Side-chain preferences of a nanobody directed at a DegV family protein

A largely helical surface that mixes exposed hydrophobic groups with charged and polar ones poses a chemical problem: a binder must cover the former without stripping water from the latter and leaving them unpaired. The target here, a DegV family protein from a Clostridiaceae bacterium (possibly a single domain), presents such a site. All structures and outcomes are computed, so statements about binding reflect the quality of modelled interfaces and have no experimental support.

Target sequence: MTRGTMDVIRKLSDKMPDNTKEAVINYIENTDTAIGVYNALKTKAPYLPIKLRKSGPVLAIHVGLGFVSVSYITE

Starting nanobody sequence: QVQLVESGGGLVQAGGSLRLSCAASGSISSNNSTGWYRQAPGKQRELVATIFEDGITLYADSVKGRFTISRDNAKNTVYLQMNSLKPEDTAVYYCRHVDGYGFGFPDYWGQGTQVTVSS

This is the structural model for those sequences.
């Protein structure tokens, strides 16, 4: 796993709010980063429900195929 | 340290099935994932399927509905059931283990097992 991928994984997982109830990992083609984020969040919060969601082609046009984000749900 | 041993590859006719096994040994942490990647000659290595410690799975679009990843935790073994095989599935299949233990999330690779699908 590359250093750049690990940095992205760390940045995305470190943003988790303390009162998170669920996380959704959004990705397009970058499955390596999505897998890494999944594992990082489970290490921090072992019982957290996590969904992996592949985003459609409209988002890919705007952000590129390497895009990964995490939506944290606190309610 | 994690060591991975793949098995189950071989030659099969199109439409046939194979079951790959990836046996893991060594210090396996919680909150890990194990998966399969493949590389055909002249192509980049690509994800086939991953199973996470909690049982959630992720598949490449090209194999959805034909391949099934599963885990036997008692044997520390992950399986890939490959049905309805096509010549395009011909590749070396590698097991990959991503360990959530420790800093940096180290990953490990097996040596690969050849799958050849003849028409």
């Amino acid at each position: 796993m590359t250093r750049g991928t690990m940095d992205v994984i760390r940045k995305l997982s470190d943003k988790m709010p303390d009162n998170t109830k669920e996380a959704v990992i959004n990705y397009i083609e970058n499955t390596d980063t999505a897998i890494g984020v999944y594992n990082a969040l489970k290490t921090k919060a072992p019982y957290l429900p996590i969904k992996l969601r592949k985003s459609g082609p409209v988002l890919a046009i705007h952000v590129g195929l390497g895009f990964v984000s995490v939506s944290y749900i606190t309610e | 340290q994690v060591q991975l041993v793949e098995s189950g590859g071989g030659l099969v006719q199109a439409g046939g099935s194979l079951r790959l096994s990836c046996a893991a040994s060594g210090s396996i942490s919680s909150n890990n994932s194990t998966g399969w990647y493949r590389q055909a000659p002249g192509k980049q290595r690509e994800l086939v399927a991953t199973i996470f410690e909690d049982g959630i799975t992720l598949y490449a679009d090209s194999v959805k509905g034909r391949f099934t990843i599963s885990r036997d935790n008692a044997k520390n073994t992950v399986y890939l059931q490959m049905n309805s095989l096509k010549p395009e599935d011909t590749a070396v299949y590698y097991c990959r283990h991503v360990d959530g233990y420790g800093f940096g999330f180290p990953d490990y690779w097996g040596q690969g097992t050849q799958v050849t699908v003849s028409s």

Numbering is sequential along each chain and follows no antibody scheme; CDR1 to CDR3 are the nanobody's binding loops. Each candidate carries mutations in the nanobody and is compared with the reference, the best design so far.

The first candidate changes phenylalanine 52 to leucine, phenylalanine 105 to aspartate and aspartate 107 to tyrosine. Phe52 in CDR2 rests against target Ile35, Tyr38, Asn39 and Leu52. In CDR3, Phe105 grazes target Met1 and Ile9, and Asp107 hydrogen-bonds to the Met1 backbone. The candidate is predicted to bind far worse. No reliable bound arrangement emerges, and the three effects cannot be separated.

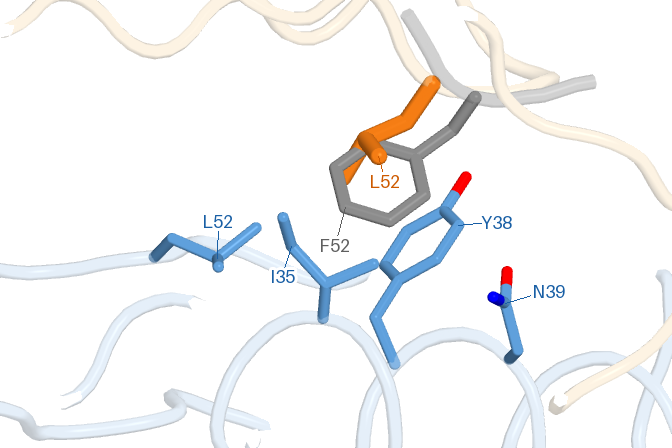
Phenylalanine 52 to leucine beside target Ile35, Tyr38, Asn39 and Leu52, with the old side chain gray, the new one orange and target residues blue. Dashes in these pictures mark polar contacts in a single prediction; some don't hold up in repeat predictions, and the text doesn't count them.

Glycine 100 to alanine adds a methyl group in CDR3, where the glycine only brushes target Thr43. Computed binding goes up, and this becomes the reference. The alanine also just reaches Thr43, while binder Asn31 loses its hydrogen bond to the target Lys42 backbone. The contacts do not explain the gain; alanine may help by restricting a flexible loop.

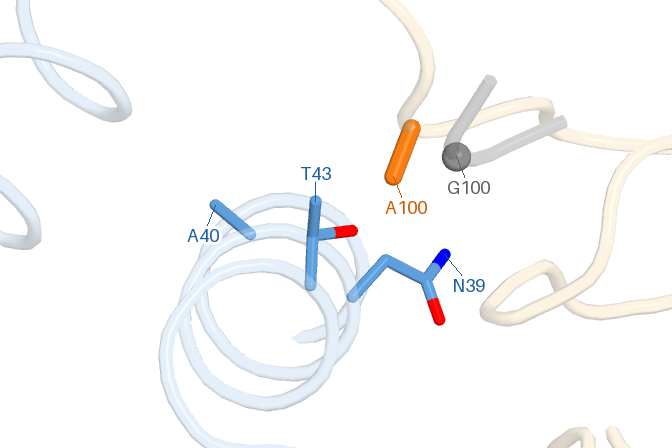
Glycine 100 to alanine, with target Asn39, Ala40 and Thr43.

Phenylalanine 105 to glutamine replaces a ring that now lies against target Ile9. The calculation favors the mutation, which is carried forward. Gln105 contacts target Met6 and Gly36 and hydrogen-bonds to the Gly36 backbone. Binder Asn31 gains a hydrogen bond to target Thr43, and binder Tyr101 settles against the same residue. Glycine leaves the helix backbone exposed, which probably suits a slender amide better than a nonpolar ring.

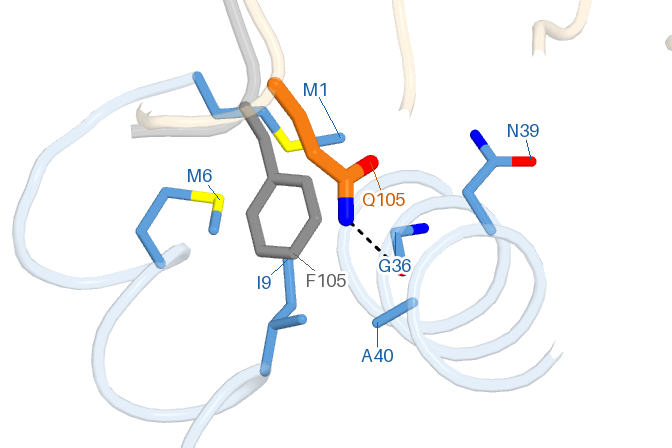
Phenylalanine 105 to glutamine, with target Met6, Ile9, Gly36 and Asn39.

Phenylalanine 103 to tyrosine adds a hydroxyl to a CDR3 ring with no persistent target contact. This candidate scores below the reference. Tyr103 reaches target Arg10 and binder Asp107 bonds to the target Met1 backbone, but binder Tyr101 leaves target Thr43. The hydroxyl finds no partner in this model, which may contribute.

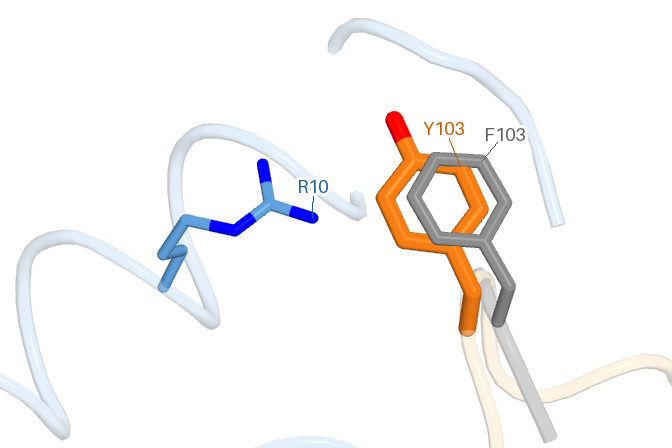
Phenylalanine 103 to tyrosine, with target Arg10.

Glycine 104 to arginine puts a long, charged side chain where CDR3 skims target Met1 and Met6. Computed binding is essentially unchanged, and the reference stays. Arg104 finds no lasting partner and probably faces solvent. Binder Phe103 gains contact with target Arg10, while binder Tyr101 and Gln105 release target Thr43 and Met6, respectively.

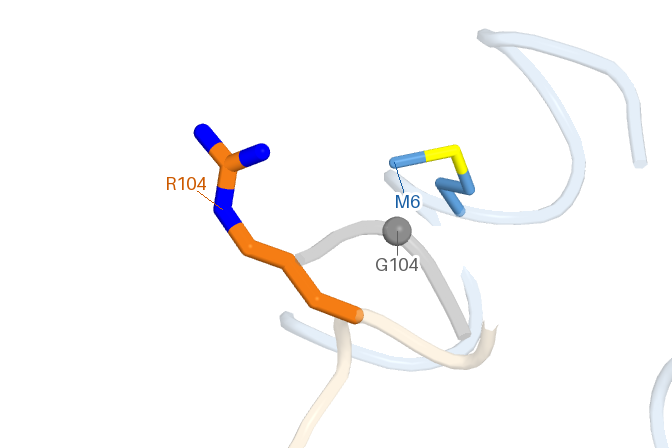
Glycine 104 to arginine, with target Met6.

The next candidate combines isoleucine 56 to asparagine, phenylalanine 103 to tyrosine and glycine 104 to arginine. Ile56 in CDR2 leans on target Tyr38, while the other two residues have little or no contact. The combination is predicted to bind better and becomes the reference. Asn56 keeps the Tyr38 contact and hydrogen-bonds to both Tyr38 and the target Ile50 backbone. Tyr103 now lies against target Arg10, Ala40 and Lys44, bonding to Asp14 and Lys44. Arg104 remains unengaged, binder Gln105 trades target Met6 for Met1, and binder Tyr101 leaves target Thr43. The new polar pairings plausibly explain the gain. Neither CDR3 mutation helps alone, but Asn56 is not tested alone, so the credit belongs to the set.

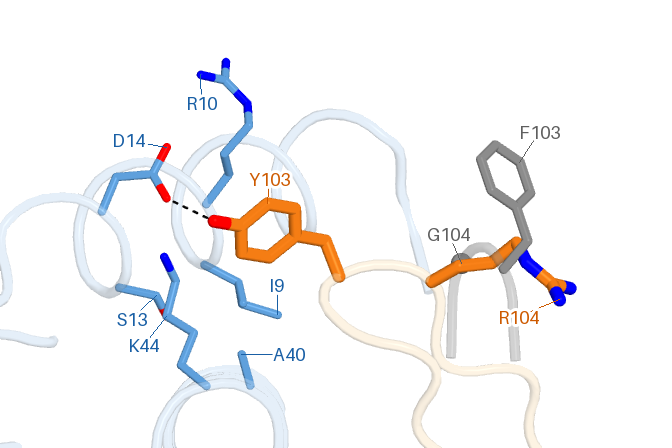
Phenylalanine 103 to tyrosine and glycine 104 to arginine near target Arg10, Asp14, Ala40 and Lys44, with the old binder laid onto the new pose.

Asparagine 31 to valine removes a CDR1 amide that hydrogen-bonds to target Thr43 and the Asn39 backbone. The candidate scores level with the reference and is not retained. Val31 sits against target Asn39 and Lys42, and binder Tyr103 loses its hold on target Lys44. Nonpolar contact apparently compensates for the lost hydrogen bonds.

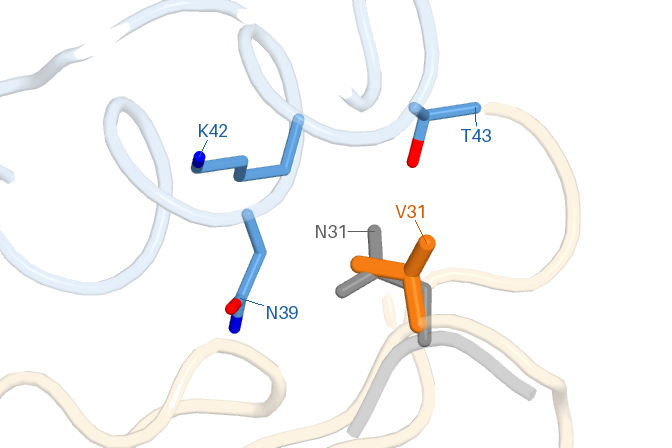
Asparagine 31 to valine, with target Asn39, Lys42 and Thr43.

Valine 98 to isoleucine lengthens a CDR3 side chain that only grazes target Asn39. The calculation shows no clear preference, leaving the reference in place. Ile98 lightly touches target Met1, Ile35 and Asn39. In the binder framework, Leu47 gains contact with target Ile35, and Tyr37 loses its hydrogen bond to target Asp32. There seems to be room for the extra carbon but little benefit.

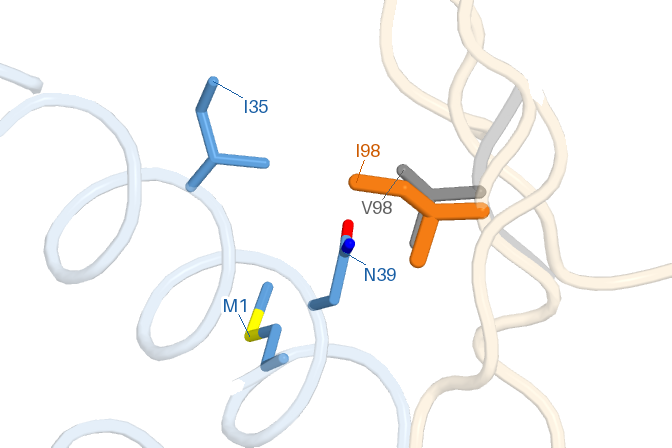
Valine 98 to isoleucine, with target Met1, Ile35 and Asn39.

Leucine 58 to isoleucine moves the branch point of a CDR2 residue nestled among target Tyr27, Thr31, Ile35 and Leu52. Computed binding goes down. Of those partners, Ile58 keeps only Leu52, and the bond from binder Tyr37 to target Asp32 disappears. The two side chains are isomers, so shape is the likely cause: leucine branches farther from the backbone and spans this patch better.

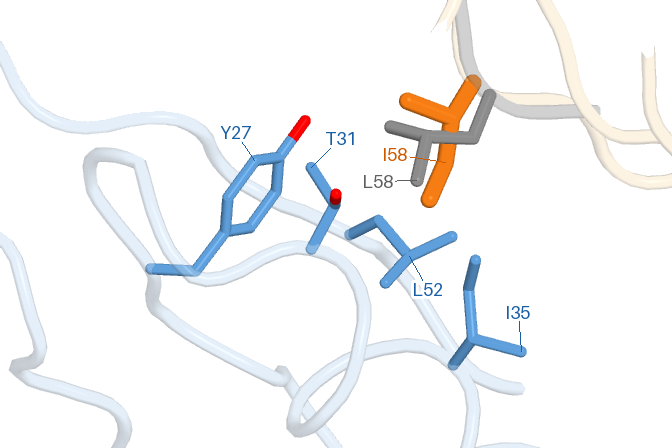
Leucine 58 to isoleucine, with target Tyr27, Thr31, Ile35 and Leu52.

Threonine 50 to alanine, phenylalanine 52 to leucine and tyrosine 103 to serine shrink three side chains together. Thr50 in CDR2 contacts target Ile35, Phe52 covers target Ile35, Tyr38 and Leu52, and Tyr103 occupies the site between target Arg10 and Lys44. This candidate is strongly disfavored by the calculation. Its placement on the target is uncertain, perhaps because packing is removed from two regions at once.

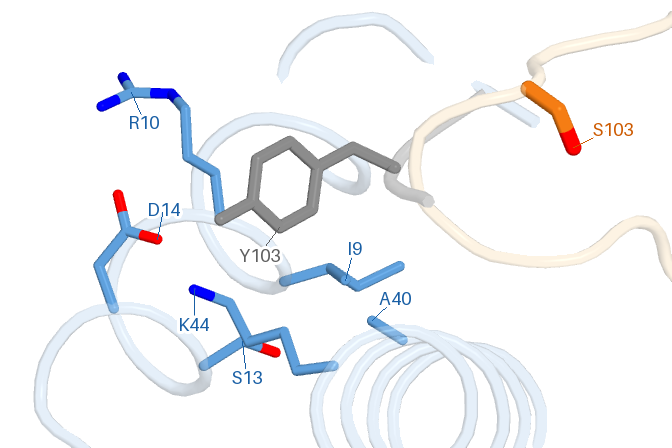
Tyrosine 103 to serine near target Arg10, Asp14, Ala40 and Lys44, with the variant laid onto the earlier design's pose.

Another candidate carries serine 33 to alanine, phenylalanine 52 to isoleucine and leucine 58 to proline. Ser33 in CDR1 hydrogen-bonds to target Asn39, while Phe52 and Leu58 share target Ile35 and Leu52. It scores far below the reference and yields no dependable complex. Reduced hydrophobic cover, a missing hydroxyl and backbone strain from proline could each contribute.

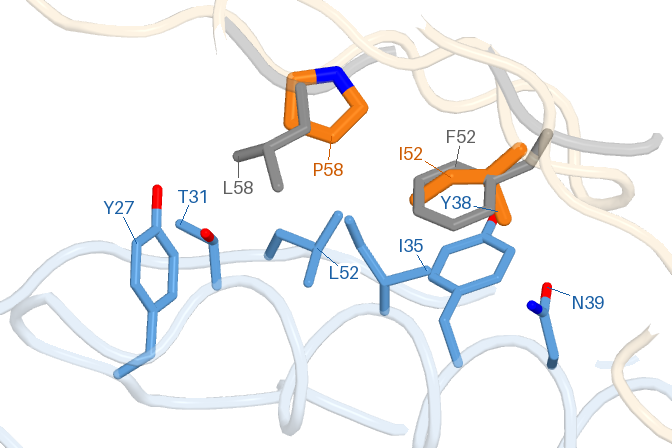
Phenylalanine 52 to isoleucine and leucine 58 to proline near target Tyr27, Ile35, Tyr38 and Leu52, with the variant laid onto the earlier design's pose.

Serine 33 to asparagine enlarges the residue bonded to target Asn39 while keeping it polar. The candidate is predicted to bind worse. Asn33 merely brushes target Ile35 and Asn39, and binder Gln105 loses its own bond to Asn39 along with its packing against target Met1 and Gly36. The bulkier amide probably disturbs a polar network that a small hydroxyl fits.

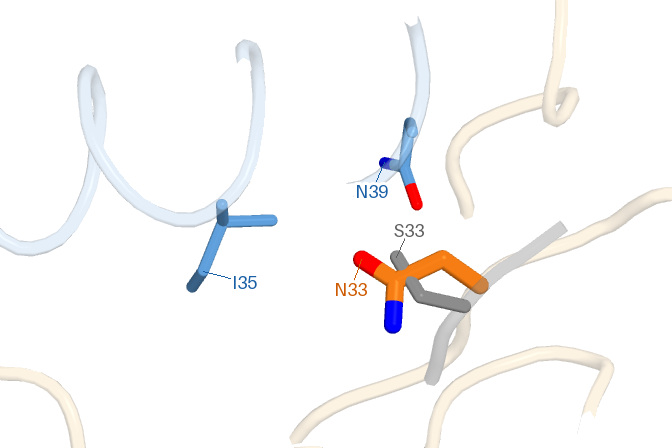
Serine 33 to asparagine, with target Ile35 and Asn39.

Asparagine 31 to tyrosine, phenylalanine 52 to glutamine and glutamine 105 to aspartate are introduced together. Asn31 bonds to target Asn39 and Thr43, Phe52 covers the patch around target Ile35, and Gln105 bonds to target Gly36 and Asn39. Computed binding drops sharply, and no credible docking is found. Glutamine offers less nonpolar surface than phenylalanine, and aspartate cannot donate hydrogen bonds as glutamine does, but the individual effects are unresolved.

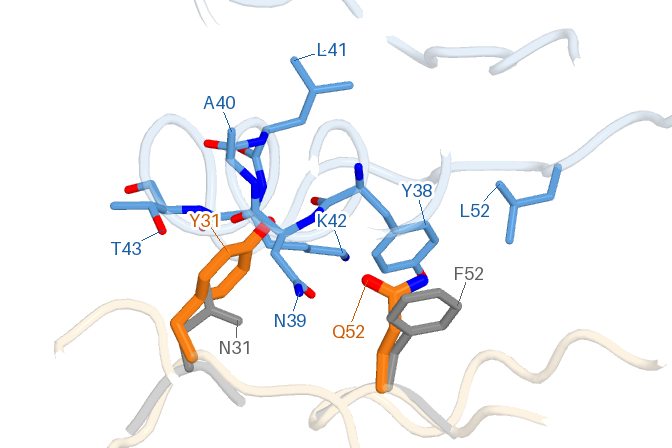
Asparagine 31 to tyrosine and phenylalanine 52 to glutamine near target Tyr38, Asn39, Thr43 and Leu52, with the variant laid onto the earlier design's pose.

Phenylalanine 52 to histidine alters only the ring resting on target Ile35, Tyr38 and Leu52. The calculation strongly disfavors it. His52 contacts Tyr38 and target Lys42 but abandons Ile35 and Leu52. Binder Asn31 and Asn56 lose their bonds to the target backbone, and added contacts from binder Tyr101 and Tyr103 do not compensate. This single mutation suggests that the patch needs a ring both large and nonpolar.

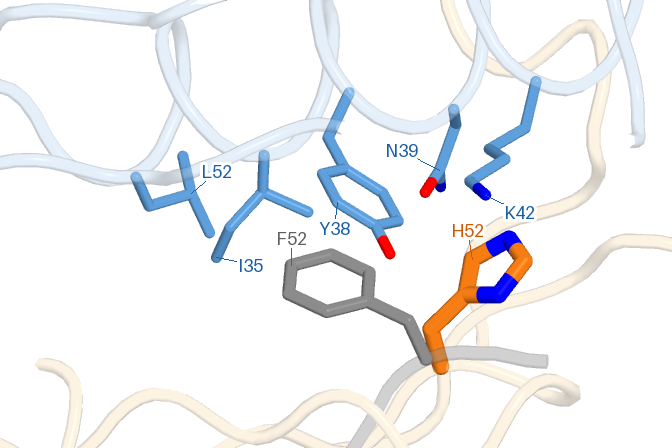
Phenylalanine 52 to histidine, with target Ile35, Tyr38, Lys42 and Leu52.

A further candidate joins phenylalanine 52 to leucine, asparagine 56 to tryptophan and tyrosine 103 to tryptophan. The original residues respectively cover the target's Ile35 patch, bond to its Tyr38 and Ile50, and bond to its Asp14 and Lys44. Predicted binding is far worse. Binder Leu52 retains target Ile35 and Tyr38 but misses the target's Leu52. Trp56 lies against target Tyr38 and Leu52, and Trp103 keeps only target Arg10. Neither tryptophan preserves its predecessor's hydrogen bonds, so polar and packing losses probably add up.

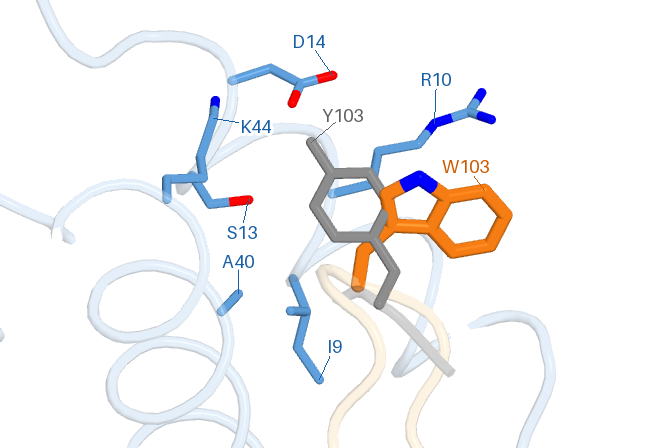
Tyrosine 103 to tryptophan, with target Arg10, Asp14, Ala40 and Lys44.

Valine 98 to tyrosine places a ring at the position that grazes target Asn39. The candidate scores below the reference. Tyr98 gains packing against target Met1 and Ile35, but binder Asn31 loses its bonds to target Asn39 and Thr43, and binder Asn56 loses the target Ile50 backbone. Where isoleucine is tolerated, the much larger ring may push the partners out of alignment.

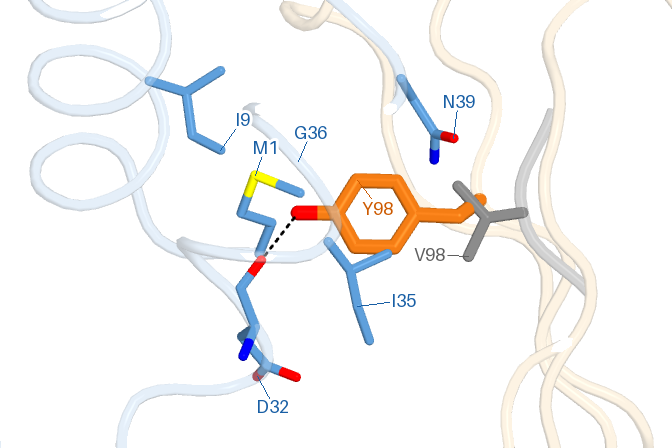
Valine 98 to tyrosine, with target Met1, Ile35 and Asn39.

Tyrosine 103 to histidine shortens the residue that contacts target Arg10, Asp14, Ala40 and Lys44. Computed binding holds about steady, and the reference is kept. His103 preserves the Arg10 packing and the Asp14 hydrogen bond, while binder Gln105 lets go of target Met1. A ring that reaches Asp14 appears sufficient, with the Ala40 and Lys44 contacts dispensable.

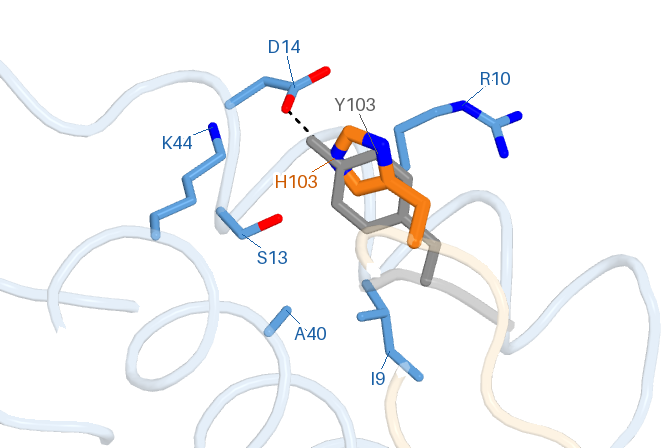
Tyrosine 103 to histidine, with target Arg10, Asp14, Ala40 and Lys44.

Asparagine 56 to phenylalanine replaces the amide bonded to target Tyr38 and the Ile50 backbone. The mutation is disfavored by the calculation. Phe56 lies against target Tyr38 and Leu52 without hydrogen bonds. Binder Leu58 loses target Tyr27 and Ile35, and binder Tyr37 loses target Asp32, although binder Tyr103 gains target Ile9. As with tryptophan here, the ring probably crowds Leu58 while sacrificing polar pairing.

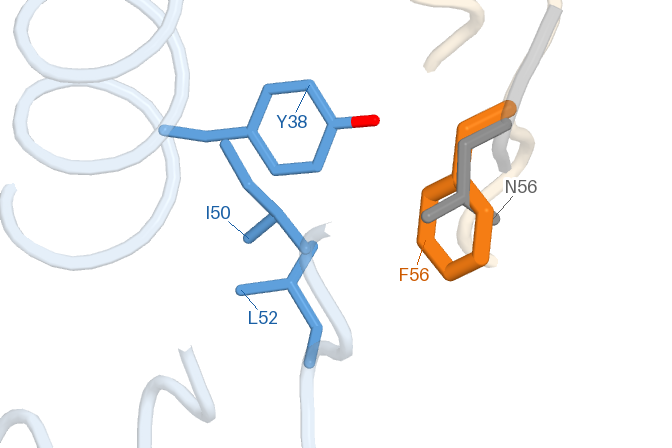
Asparagine 56 to phenylalanine, with target Tyr38, Ile50 and Leu52.

Arginine 96 to tyrosine removes the charge at the base of CDR3 that forms a salt bridge with target Asp32. The candidate is predicted to bind far worse. Tyr96 makes no lasting contact, binder Asn56 stops packing against target Tyr38, and binder Gln105 loses its bond to target Asn39. Leaving Asp32 without a positive partner is the likely cause.

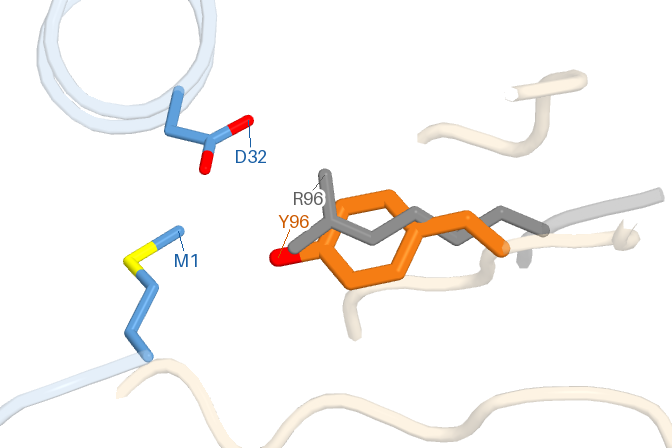
Arginine 96 to tyrosine, with target Met1 and Asp32.

The best design overall carries isoleucine 56 to asparagine, glycine 100 to alanine, phenylalanine 103 to tyrosine, glycine 104 to arginine and phenylalanine 105 to glutamine. It is predicted to bind far better than the starting nanobody, and its interface is modelled with confidence.

Final nanobody sequence: QVQLVESGGGLVQAGGSLRLSCAASGSISSNNSTGWYRQAPGKQRELVATIFEDGNTLYADSVKGRFTISRDNAKNTVYLQMNSLKPEDTAVYYCRHVDAYGYRQPDYWGQGTQVTVSS

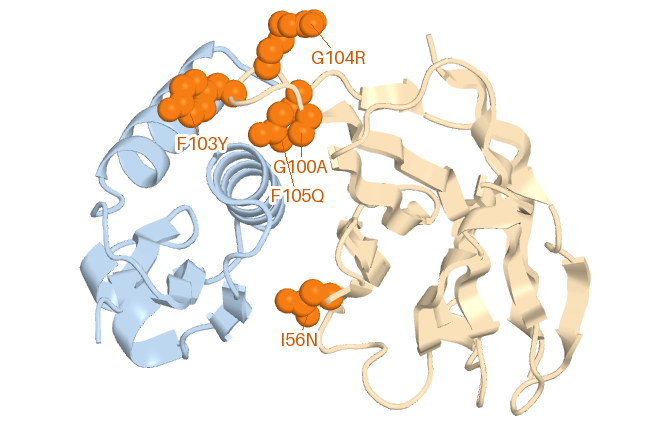
The final complex, with the target pale blue, the binder pale orange and side chains that differ from the start as orange spheres.

The predictions favor a hydrophobic center surrounded by well-fitted polar groups. Binder Phe52 and Leu58 cover the patch around target Ile35 and Leu52, and binder Arg96 pairs with target Asp32. Every candidate lacking Phe52 scores far below its reference, although only histidine is tested there alone. Binder Asp54 and Asp61 form salt bridges with target Lys42 and Lys54, but their importance is untested.

Around this center, the calculations favor a small hydroxyl at binder position 33 for target Asn39, an amide at 105 for the target Gly36 backbone, and alanine over glycine at 100. In the final setting, they support asparagine at 56 and either tyrosine or histidine at 103, facing target Arg10 and Asp14. Position 31 accepts asparagine or valine, 98 valine or isoleucine, and 104 glycine or arginine. The predictions argue against a smaller or more polar residue at 52, branching next to the backbone at 58, loss of the positive charge at 96, a larger side chain at 33, and bulky rings at 56 or 98.